The target is the bacterial nitrogenase molybdenum-iron cofactor biosynthesis protein NifB.

Target sequence: MLIAVTSRDGREINQHFGHAERFLIYEVDGGDARLVDERKIERYCTGESDHSQRAHILSSIAGALVGCRALVCAQIGPGPLMELERLGLEAFTADGPIKATLVELAKVL

Starting nanobody, numbered sequentially rather than by an antibody scheme: EVQLVESGGGQVETGGSLRLSCQASGSISDFLFVAWFRQRPGKEREFVATINWDGGSTTYGSSVKGRFTISRDNAKSTVYLQMNSLKPEDTAVYYCYAQGRLSKSWGQGTQVTVSS

A model of the two together, with the target as the first chain:
Amino acid sequence: MLIAVTSRDGREINQHFGHAERFLIYEVDGGDARLVDERKIERYCTGESDHSQRAHILSSIAGALVGCRALVCAQIGPGPLMELERLGLEAFTADGPIKATLVELAKVL
Amino acid sequence: EVQLVESGGGQVETGGSLRLSCQASGSISDFLFVAWFRQRPGKEREFVATINWDGGSTTYGSSVKGRFTISRDNAKSTVYLQMNSLKPEDTAVYYCYAQGRLSKSWGQGTQVTVSS
């Protein structure tokens, strides 16, 4: 299964959803996780209060997550969380080592 | 496996106040945030308020800002929503939501009805 994460360093899940400029895409299978793709996105939290721009950006972000079973961020606000789930994408929060965390999540998905 | 139970809903007149409670059946100290959502008749579920666990910072939906206050009592594993100056437009089922590490929980909801 494919799981996306937000990460500043490619080692740990340590980045807020709204600050991410890319997703790291991992293939998680058989107790292992490996990086298979990196998908660039427009940052959701730009300091702007324009709600129409945020809705457009969130739709584009959801498109960047096509084929992913889930997204894992260090933090995600309730607004974007609800919208991603309405679009059929489950979002989770965690911090810590990417691979171990994704193997843990995959056991309950 | 944390269950969330909302309470404090009911019927109240326009301009009145209600306080909703969201009690967790497990440890709430591991949550990253707790939020209130509502679903008004014929509408999609919408964000009302959130409180982050690490510093207690809060955020409100524009339609309730200045009228509603979210707070927490960690000793009671409870989050509150104080609703003042209620309007008929606030009539909805109010849901508690909590997100923690690789976990998320929804309450079953509590009805709030604001009469003219």

All structures and outcomes here are computed predictions, untested by experiment.

The first variant makes three edits in the binder's CDR3: glutamine 99 to asparagine, glycine 100 to histidine and leucine 102 to methionine. Gln99 hydrogen-bonds to the backbone of target Ala91 and lies against Thr93, to which the Gly100 backbone also bonds. Leu102 pairs its backbone with that of Thr93 and nestles among target Ala94, Thr101, Glu104 and Leu105. The prediction is a probable loss in affinity. No reliable pose emerges, so the edits cannot be assessed separately, and the starting sequence remains the working design.

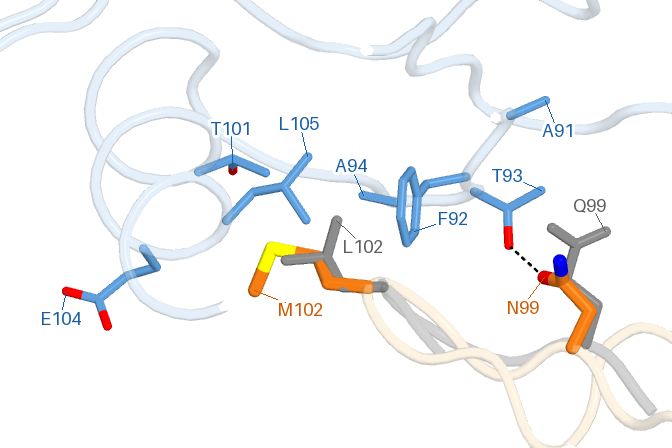
Leucine 102 to methionine and glutamine 99 to asparagine near target Ala91, Thr93 and Leu105, with old side chains gray, new ones orange and target residues blue. The close-ups each come from a single predicted structure, whose polar contacts are dashed; only those that persist from model to model count as bonds in the text.

The next variant changes aspartate 30 to glycine, glycine 100 to arginine and arginine 101 to tyrosine. Asp30, in CDR1, has no lasting target contact, Gly100 bonds to target Thr93, and Arg101 rests on target Ala94 and forms a salt bridge with Glu104. The net result is poorer predicted binding, and the edits are dropped. The binder's placement becomes uncertain. Tyrosine cannot form the salt bridge, and a large residue at 100 may strain the loop, but neither cause is isolated.

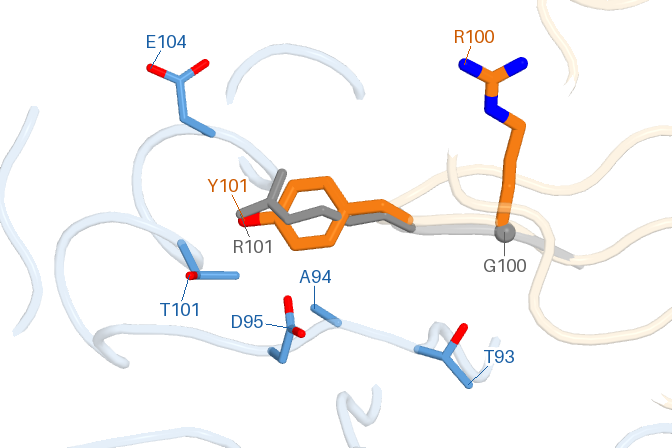
Arginine 101 to tyrosine and glycine 100 to arginine, with target Thr93, Ala94 and Glu104.

Leucine 102 to tyrosine is then made alone, at the binder position that lies between the target's Thr93 strand and the helix carrying Thr101, Glu104 and Leu105. With this edit, the complex is expected to be less stable, so leucine stays. The variant cannot be placed with confidence. A plausible inference is that the recess suits a branched aliphatic side chain and has too little room for a rigid ring with a polar tip.

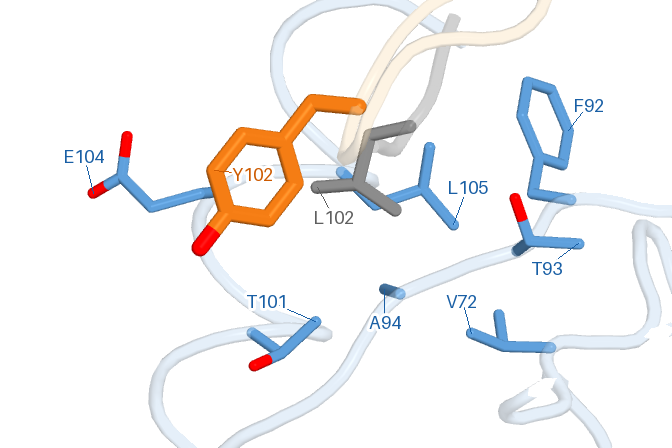
Leucine 102 to tyrosine among target Val72, Phe92, Thr101 and Leu105.

Another variant pairs tyrosine 97 to asparagine with arginine 101 to tyrosine. In the binder's CDR3, Tyr97 covers target Leu81, while Arg101 pairs with target Glu104. This binder should bind less avidly than the working design, and it is set aside. Again there is no dependable pose. The edits remove both a broad surface suited to leucine and a charge suited to glutamate, and either could matter.

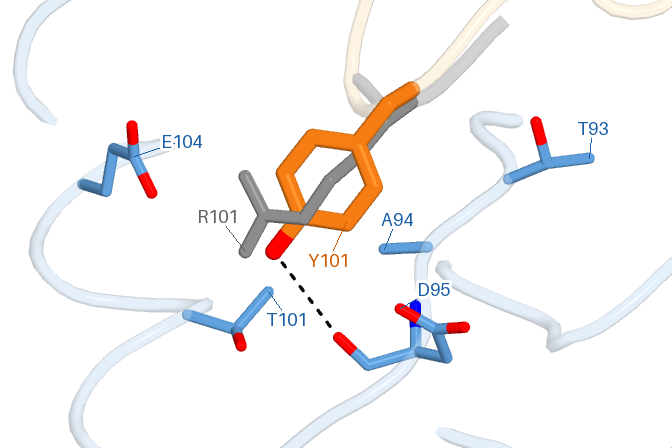
Arginine 101 to tyrosine beside target Ala94, Asp95 and Glu104.

Leucine 32 to glutamine, tyrosine 97 to methionine and leucine 102 to arginine come next. Leu32, in CDR1, touches target Thr93, Tyr97 meets target Leu81, and Leu102 fills the recess by target Leu105. The modelled binder holds the target less firmly, and none of the edits is kept. Its pose is unresolved. Placing a charge in a largely nonpolar recess may be costly, although the other edits could contribute.

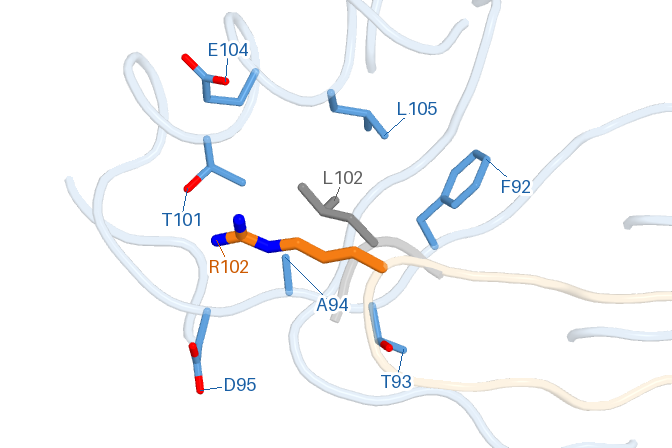
Leucine 102 to arginine, with target Phe92, Thr101, Glu104 and Leu105.

Glutamine 99 to histidine replaces the CDR3 side chain that bonds to the backbone of target Ala91 and leans on Thr93. Against the working design, this edit is predicted to win on binding by a wide margin, and it is carried forward. His99 lies against target Leu81 and hydrogen-bonds to Thr93, while the Ala91 bond and the bond from binder Gly100 to Thr93 disappear. The imidazole ring probably suits this mixed surface because it offers both a flat face to the leucine and a polar nitrogen to the threonine.

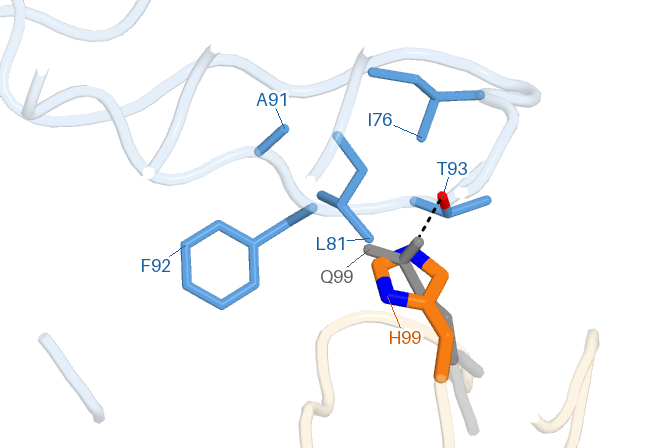
Glutamine 99 to histidine, with target Leu81, Ala91 and Thr93.

The following variant combines aspartate 30 to serine with histidine 99 to glutamine. Asp30 is clear of the target, whereas His99 engages target Leu81 and Thr93. The computed reading is a probable drop in affinity, so the working design is unchanged. Ser30 makes no lasting contact. Gln99 recovers its Ala91 bond and the Gly100 bond returns, but position 99 no longer reaches Leu81. Although two edits are present, the result agrees with the preceding comparison: the ring's fit seems worth more than those hydrogen bonds.

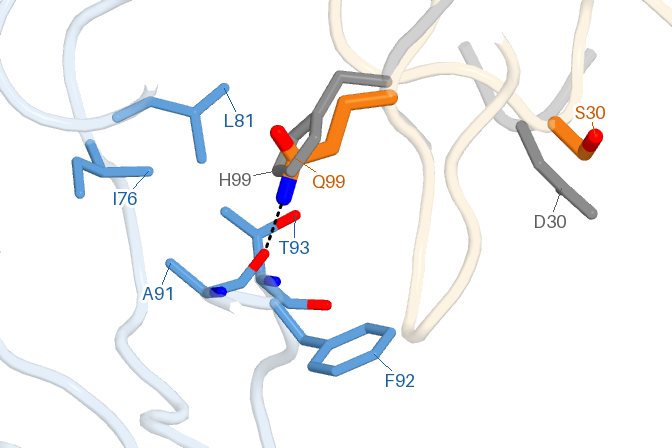
Histidine 99 to glutamine and aspartate 30 to serine, with target Leu81, Ala91 and Thr93.

Leucine 32 to glutamate, arginine 101 to serine and leucine 102 to tyrosine are made together. The old residues contact, respectively, target Thr93, target Ala94 and Glu104, and the recess beside target Leu105. In sum, predicted binding is much poorer, and the variant is discarded. No trustworthy pose is found. Tyr102 was unfavorable alone, and removing a positive charge while adding a negative one may compound the problem near the target's acidic residues.

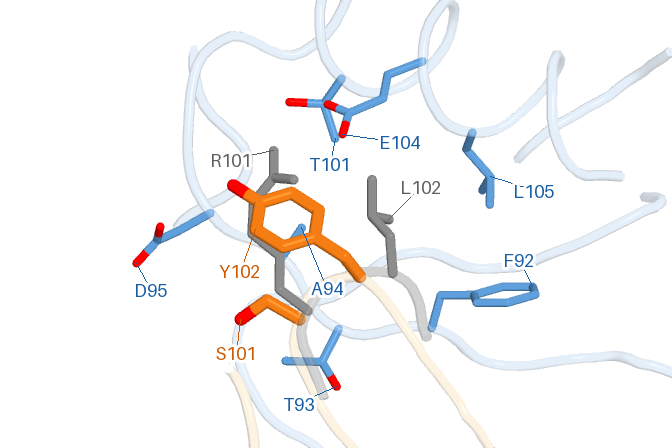
Leucine 102 to tyrosine and arginine 101 to serine, overlaid on the earlier design's pose near target Thr93, Glu104 and Leu105.

Arginine 101 to threonine is a single edit to the binder residue that touches target Ala94 and pairs with Glu104. Should the binder acquire it, the complex is predicted to be less stable, so arginine is retained. Thr101 of the binder still reaches Ala94, but the salt bridge is gone and neighboring Leu102 loses its own contact with Glu104. Arginine's length and charge appear to secure this end of the loop against the target helix.

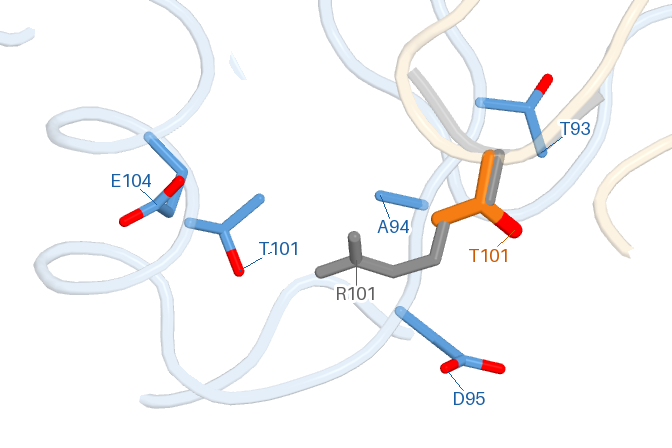
Arginine 101 to threonine near target Ala94 and Glu104.

Phenylalanine 33 to tyrosine adds a hydroxyl to a CDR1 ring that sits against target Pro78. The edited binder is expected to bind more avidly, and it becomes the working design. Tyr33 keeps the proline contact and gains a hydrogen bond to the backbone of target Ile76. Loops often leave backbone polar groups exposed, and the hydroxyl probably exploits one without disturbing the ring.

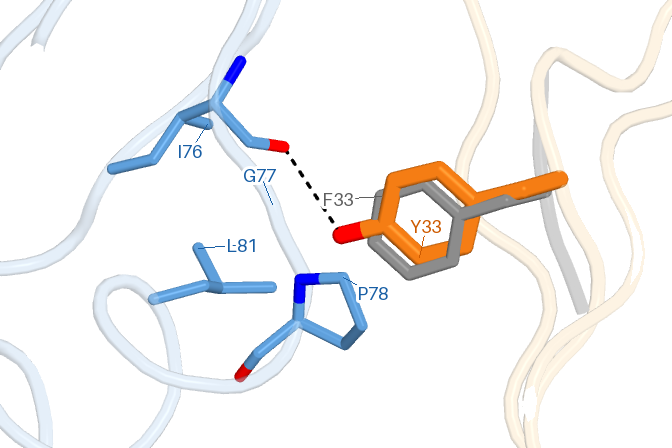
Phenylalanine 33 to tyrosine beside target Ile76, Gly77 and Pro78.

Serine 29 to leucine in CDR1 is paired with tryptophan 53 to phenylalanine in CDR2. Neither old residue has a persistent contact with the target. With both edits, the binder is computed to hold the target more firmly, and both are carried forward. The new side chains also stay off the target, so the contacts do not explain the gain, and neither edit can be credited alone.

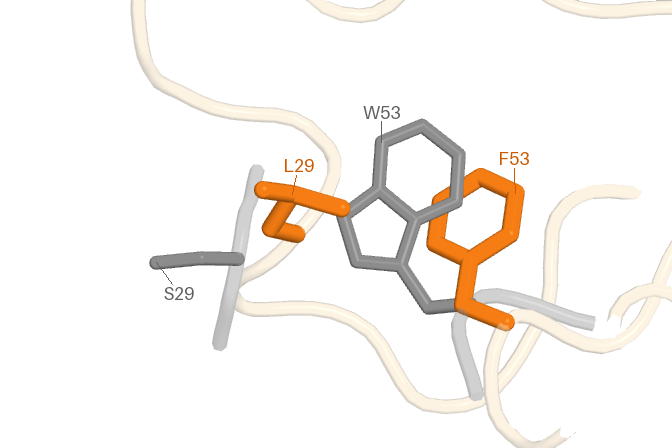
Serine 29 to leucine and tryptophan 53 to phenylalanine, with no target residue near enough to draw.

Glycine 56 to aspartate alters a CDR2 position with no regular target contact. In the predictions it likely ties with the working design on binding, and glycine stays. Asp56 finds no partner either, which is consistent with a position where an added charge has little bearing on the interface.

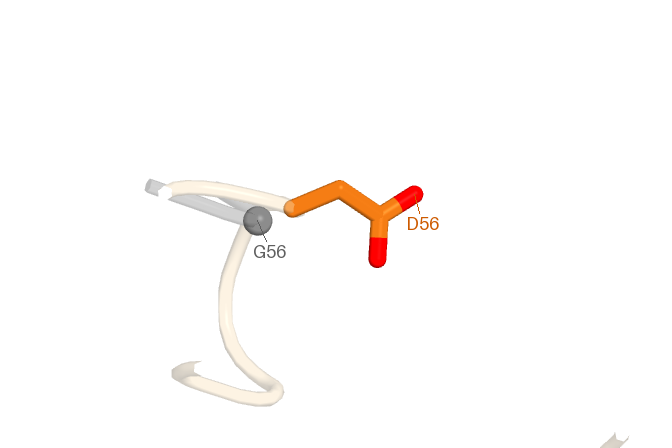
Glycine 56 to aspartate, with no target residue within drawing range.

Two CDR1 edits follow, aspartate 30 to asparagine and leucine 32 to asparagine. Of the old residues only Leu32 contacts the target, at Thr93. The predicted effect is probably weaker affinity, and the pair is not adopted. Asn30 stays off the target, Asn32 only grazes Thr93, and binder Lys104 loses a hydrogen bond to the backbone of target Ala91. The thinner contact may contribute, but this variant cannot separate it from the loss of charge at 30.

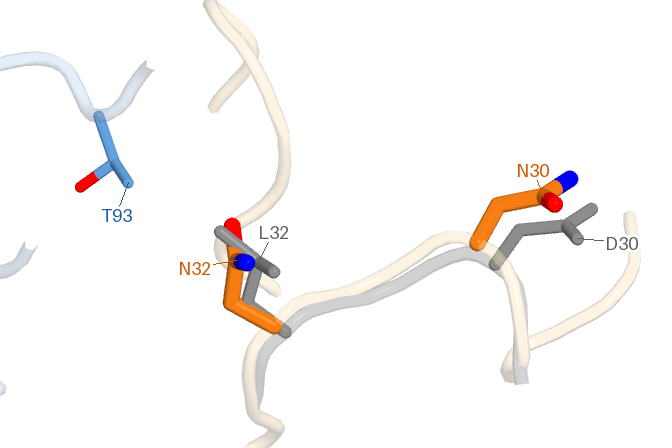
Leucine 32 to asparagine and aspartate 30 to asparagine, with target Thr93.

The next variant changes tyrosine 33 to threonine and alanine 35 to isoleucine. Both old CDR1 residues touch target Pro78, and Tyr33 also bonds to the Ile76 backbone. On balance, modelled binding is poorer, and the working design stands. Ile35 keeps the proline contact, but Thr33 no longer engages the target. The Gly100 bond to target Thr93 returns, while Leu32 leaves Thr93 and framework Glu44 and Arg45 lose contacts with target Arg86. Such scattered changes suggest that the whole binder sits a little differently.

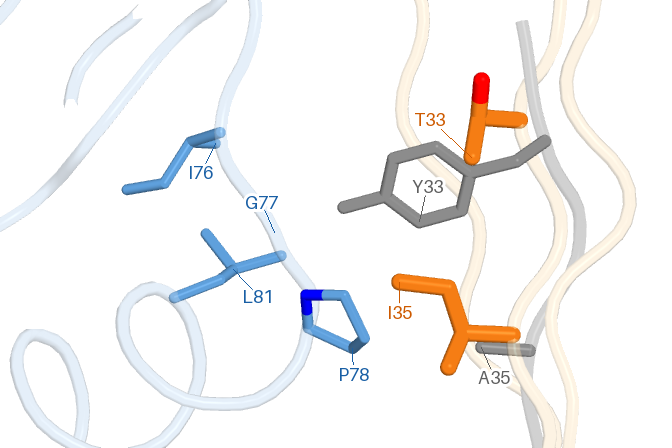
Tyrosine 33 to threonine and alanine 35 to isoleucine, with target Ile76 and Pro78.

Tyrosine 33 to phenylalanine, alanine 35 to serine and lysine 104 to glycine are then combined. Tyr33 and Ala35 flank target Pro78, with Tyr33 bonded to Ile76. Binder Lys104, in CDR3, forms salt bridges with target Glu85 and Glu90, bonds to the Ala91 backbone and lies along Phe92. With these edits, the complex is expected to be far less stable, and they are rejected. No credible pose remains. Earlier designs docked with Phe33, so suspicion falls mainly on removing the well-connected lysine, though Ser35 may share the responsibility.

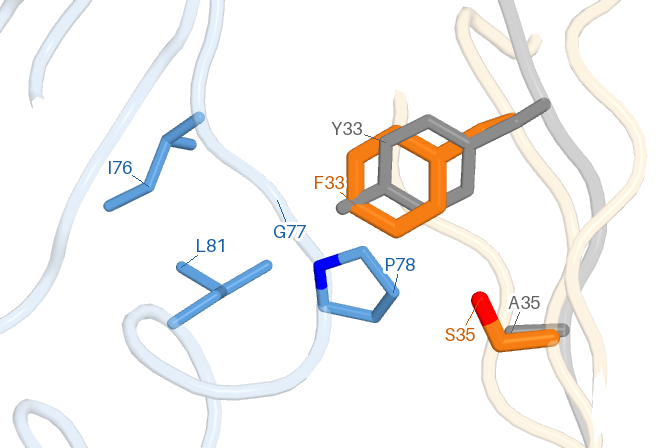
Tyrosine 33 to phenylalanine and alanine 35 to serine near target Ile76, Pro78 and Leu81.

Leucine 32 to asparagine now accompanies glycine 55 to aspartate. Leu32 rests against target Thr93, and Gly55, in CDR2, has no stable contact. This binder should bind about as avidly as the working design, which stays in place. Asn32 only brushes Thr93 and Asp55 has no target partner, while binder Arg45 leaves target Met82 and Lys104 loses its Ala91 bond. These contacts seem dispensable, unless Asp55 compensates indirectly, so the earlier loss with Asn32 may owe something to Asn30.

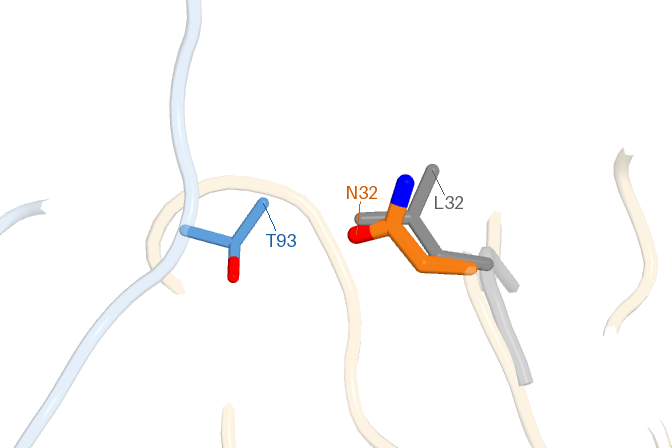
Leucine 32 to asparagine beside target Thr93.

Tyrosine 33 to threonine is made alone, replacing the binder ring that covers target Pro78 and bonds to Ile76. The predicted hold on the target is much less firm, so tyrosine stays. Thr33 touches Pro78 but makes no bond to Ile76. Although the Gly100 bond to target Thr93 reappears, binder Leu32, Arg45 and Tyr97 lose contact with target Thr93, Met82 and Leu81, respectively. The ring probably helps seat the wider interface. The smaller loss when Ile35 accompanied this edit hints that extra bulk nearby partly compensates.

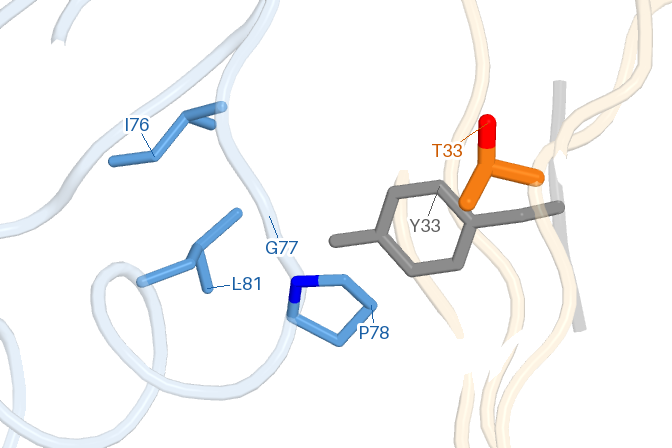
Tyrosine 33 to threonine, with target Ile76, Gly77 and Pro78.

A further variant combines leucine 32 to asparagine, valine 34 to isoleucine and glycine 55 to aspartate. Leu32 contacts target Thr93, while Val34 in CDR1 and Gly55 make no sustained contact. Against the working design, the set is predicted to win on binding, and all three edits are kept. Asn32 again skims Thr93 and Lys104 loses its Ala91 bond, but Tyr33 now also lies against target Gly77. Because the other two edits together gave a tie, Ile34 accounts for the difference in this background. It stays off the target and may act by adjusting the neighboring Tyr33.

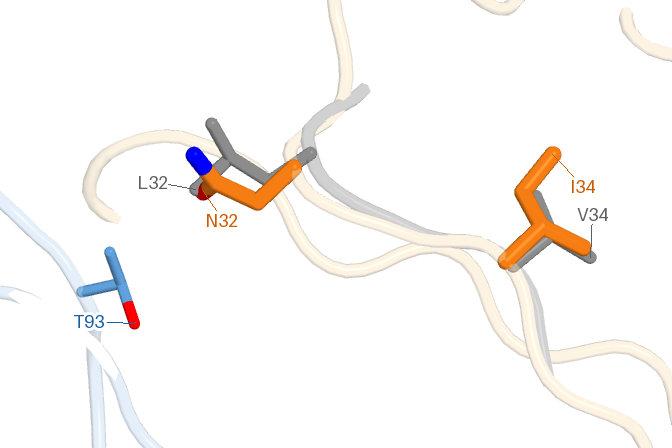
Leucine 32 to asparagine and valine 34 to isoleucine, with target Thr93.

This variant is the best overall, with a confidently modelled interface and far better predicted binding than the starting nanobody. It carries Leu29, Asn32, Tyr33, Ile34, Phe53, Asp55 and His99.

Final sequence: EVQLVESGGGQVETGGSLRLSCQASGSILDFNYIAWFRQRPGKEREFVATINFDDGSTTYGSSVKGRFTISRDNAKSTVYLQMNSLKPEDTAVYYCYAHGRLSKSWGQGTQVTVSS

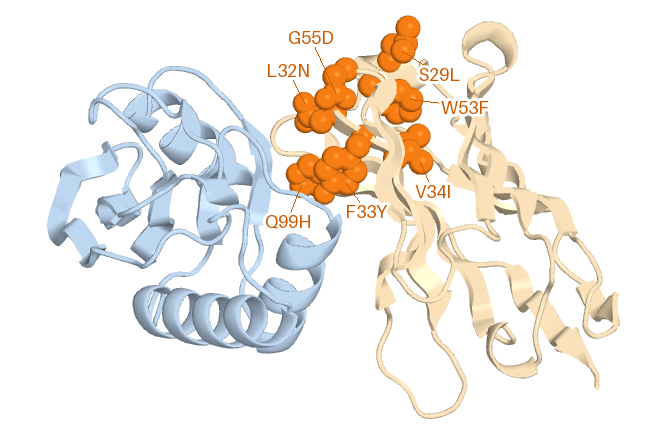
The whole final complex, with the target pale blue, the binder pale orange and side chains that differ from the start as orange spheres.

The predictions favor a binder that surrounds target Pro78 with aromatic and small residues. Tyrosine is preferred at 33, where it also bonds to the Ile76 backbone, and Ala35, Phe37, Phe47 and Thr50 complete the enclosure. Along the target helix, binder Tyr97 covers Leu81, Phe37, Arg45 and Trp106 meet Met82, and Glu44 forms a salt bridge with Arg86, although these contacts were not probed singly.

In CDR3, the predictions favor histidine at 99 to span target Leu81 and Thr93, and leucine at 102 to fill the recess by Leu105 while pairing with the Thr93 backbone. The target's glutamates call for long, positively charged partners: Arg101 for Glu104 and, on less direct evidence, Lys104 for Glu85 and Glu90. Position 32 can accept asparagine in some combinations, and isoleucine at 34 appears to help indirectly. The changes to avoid are a small side chain at 33, a return to glutamine at 99, tyrosine at 102 and removal of either positive charge.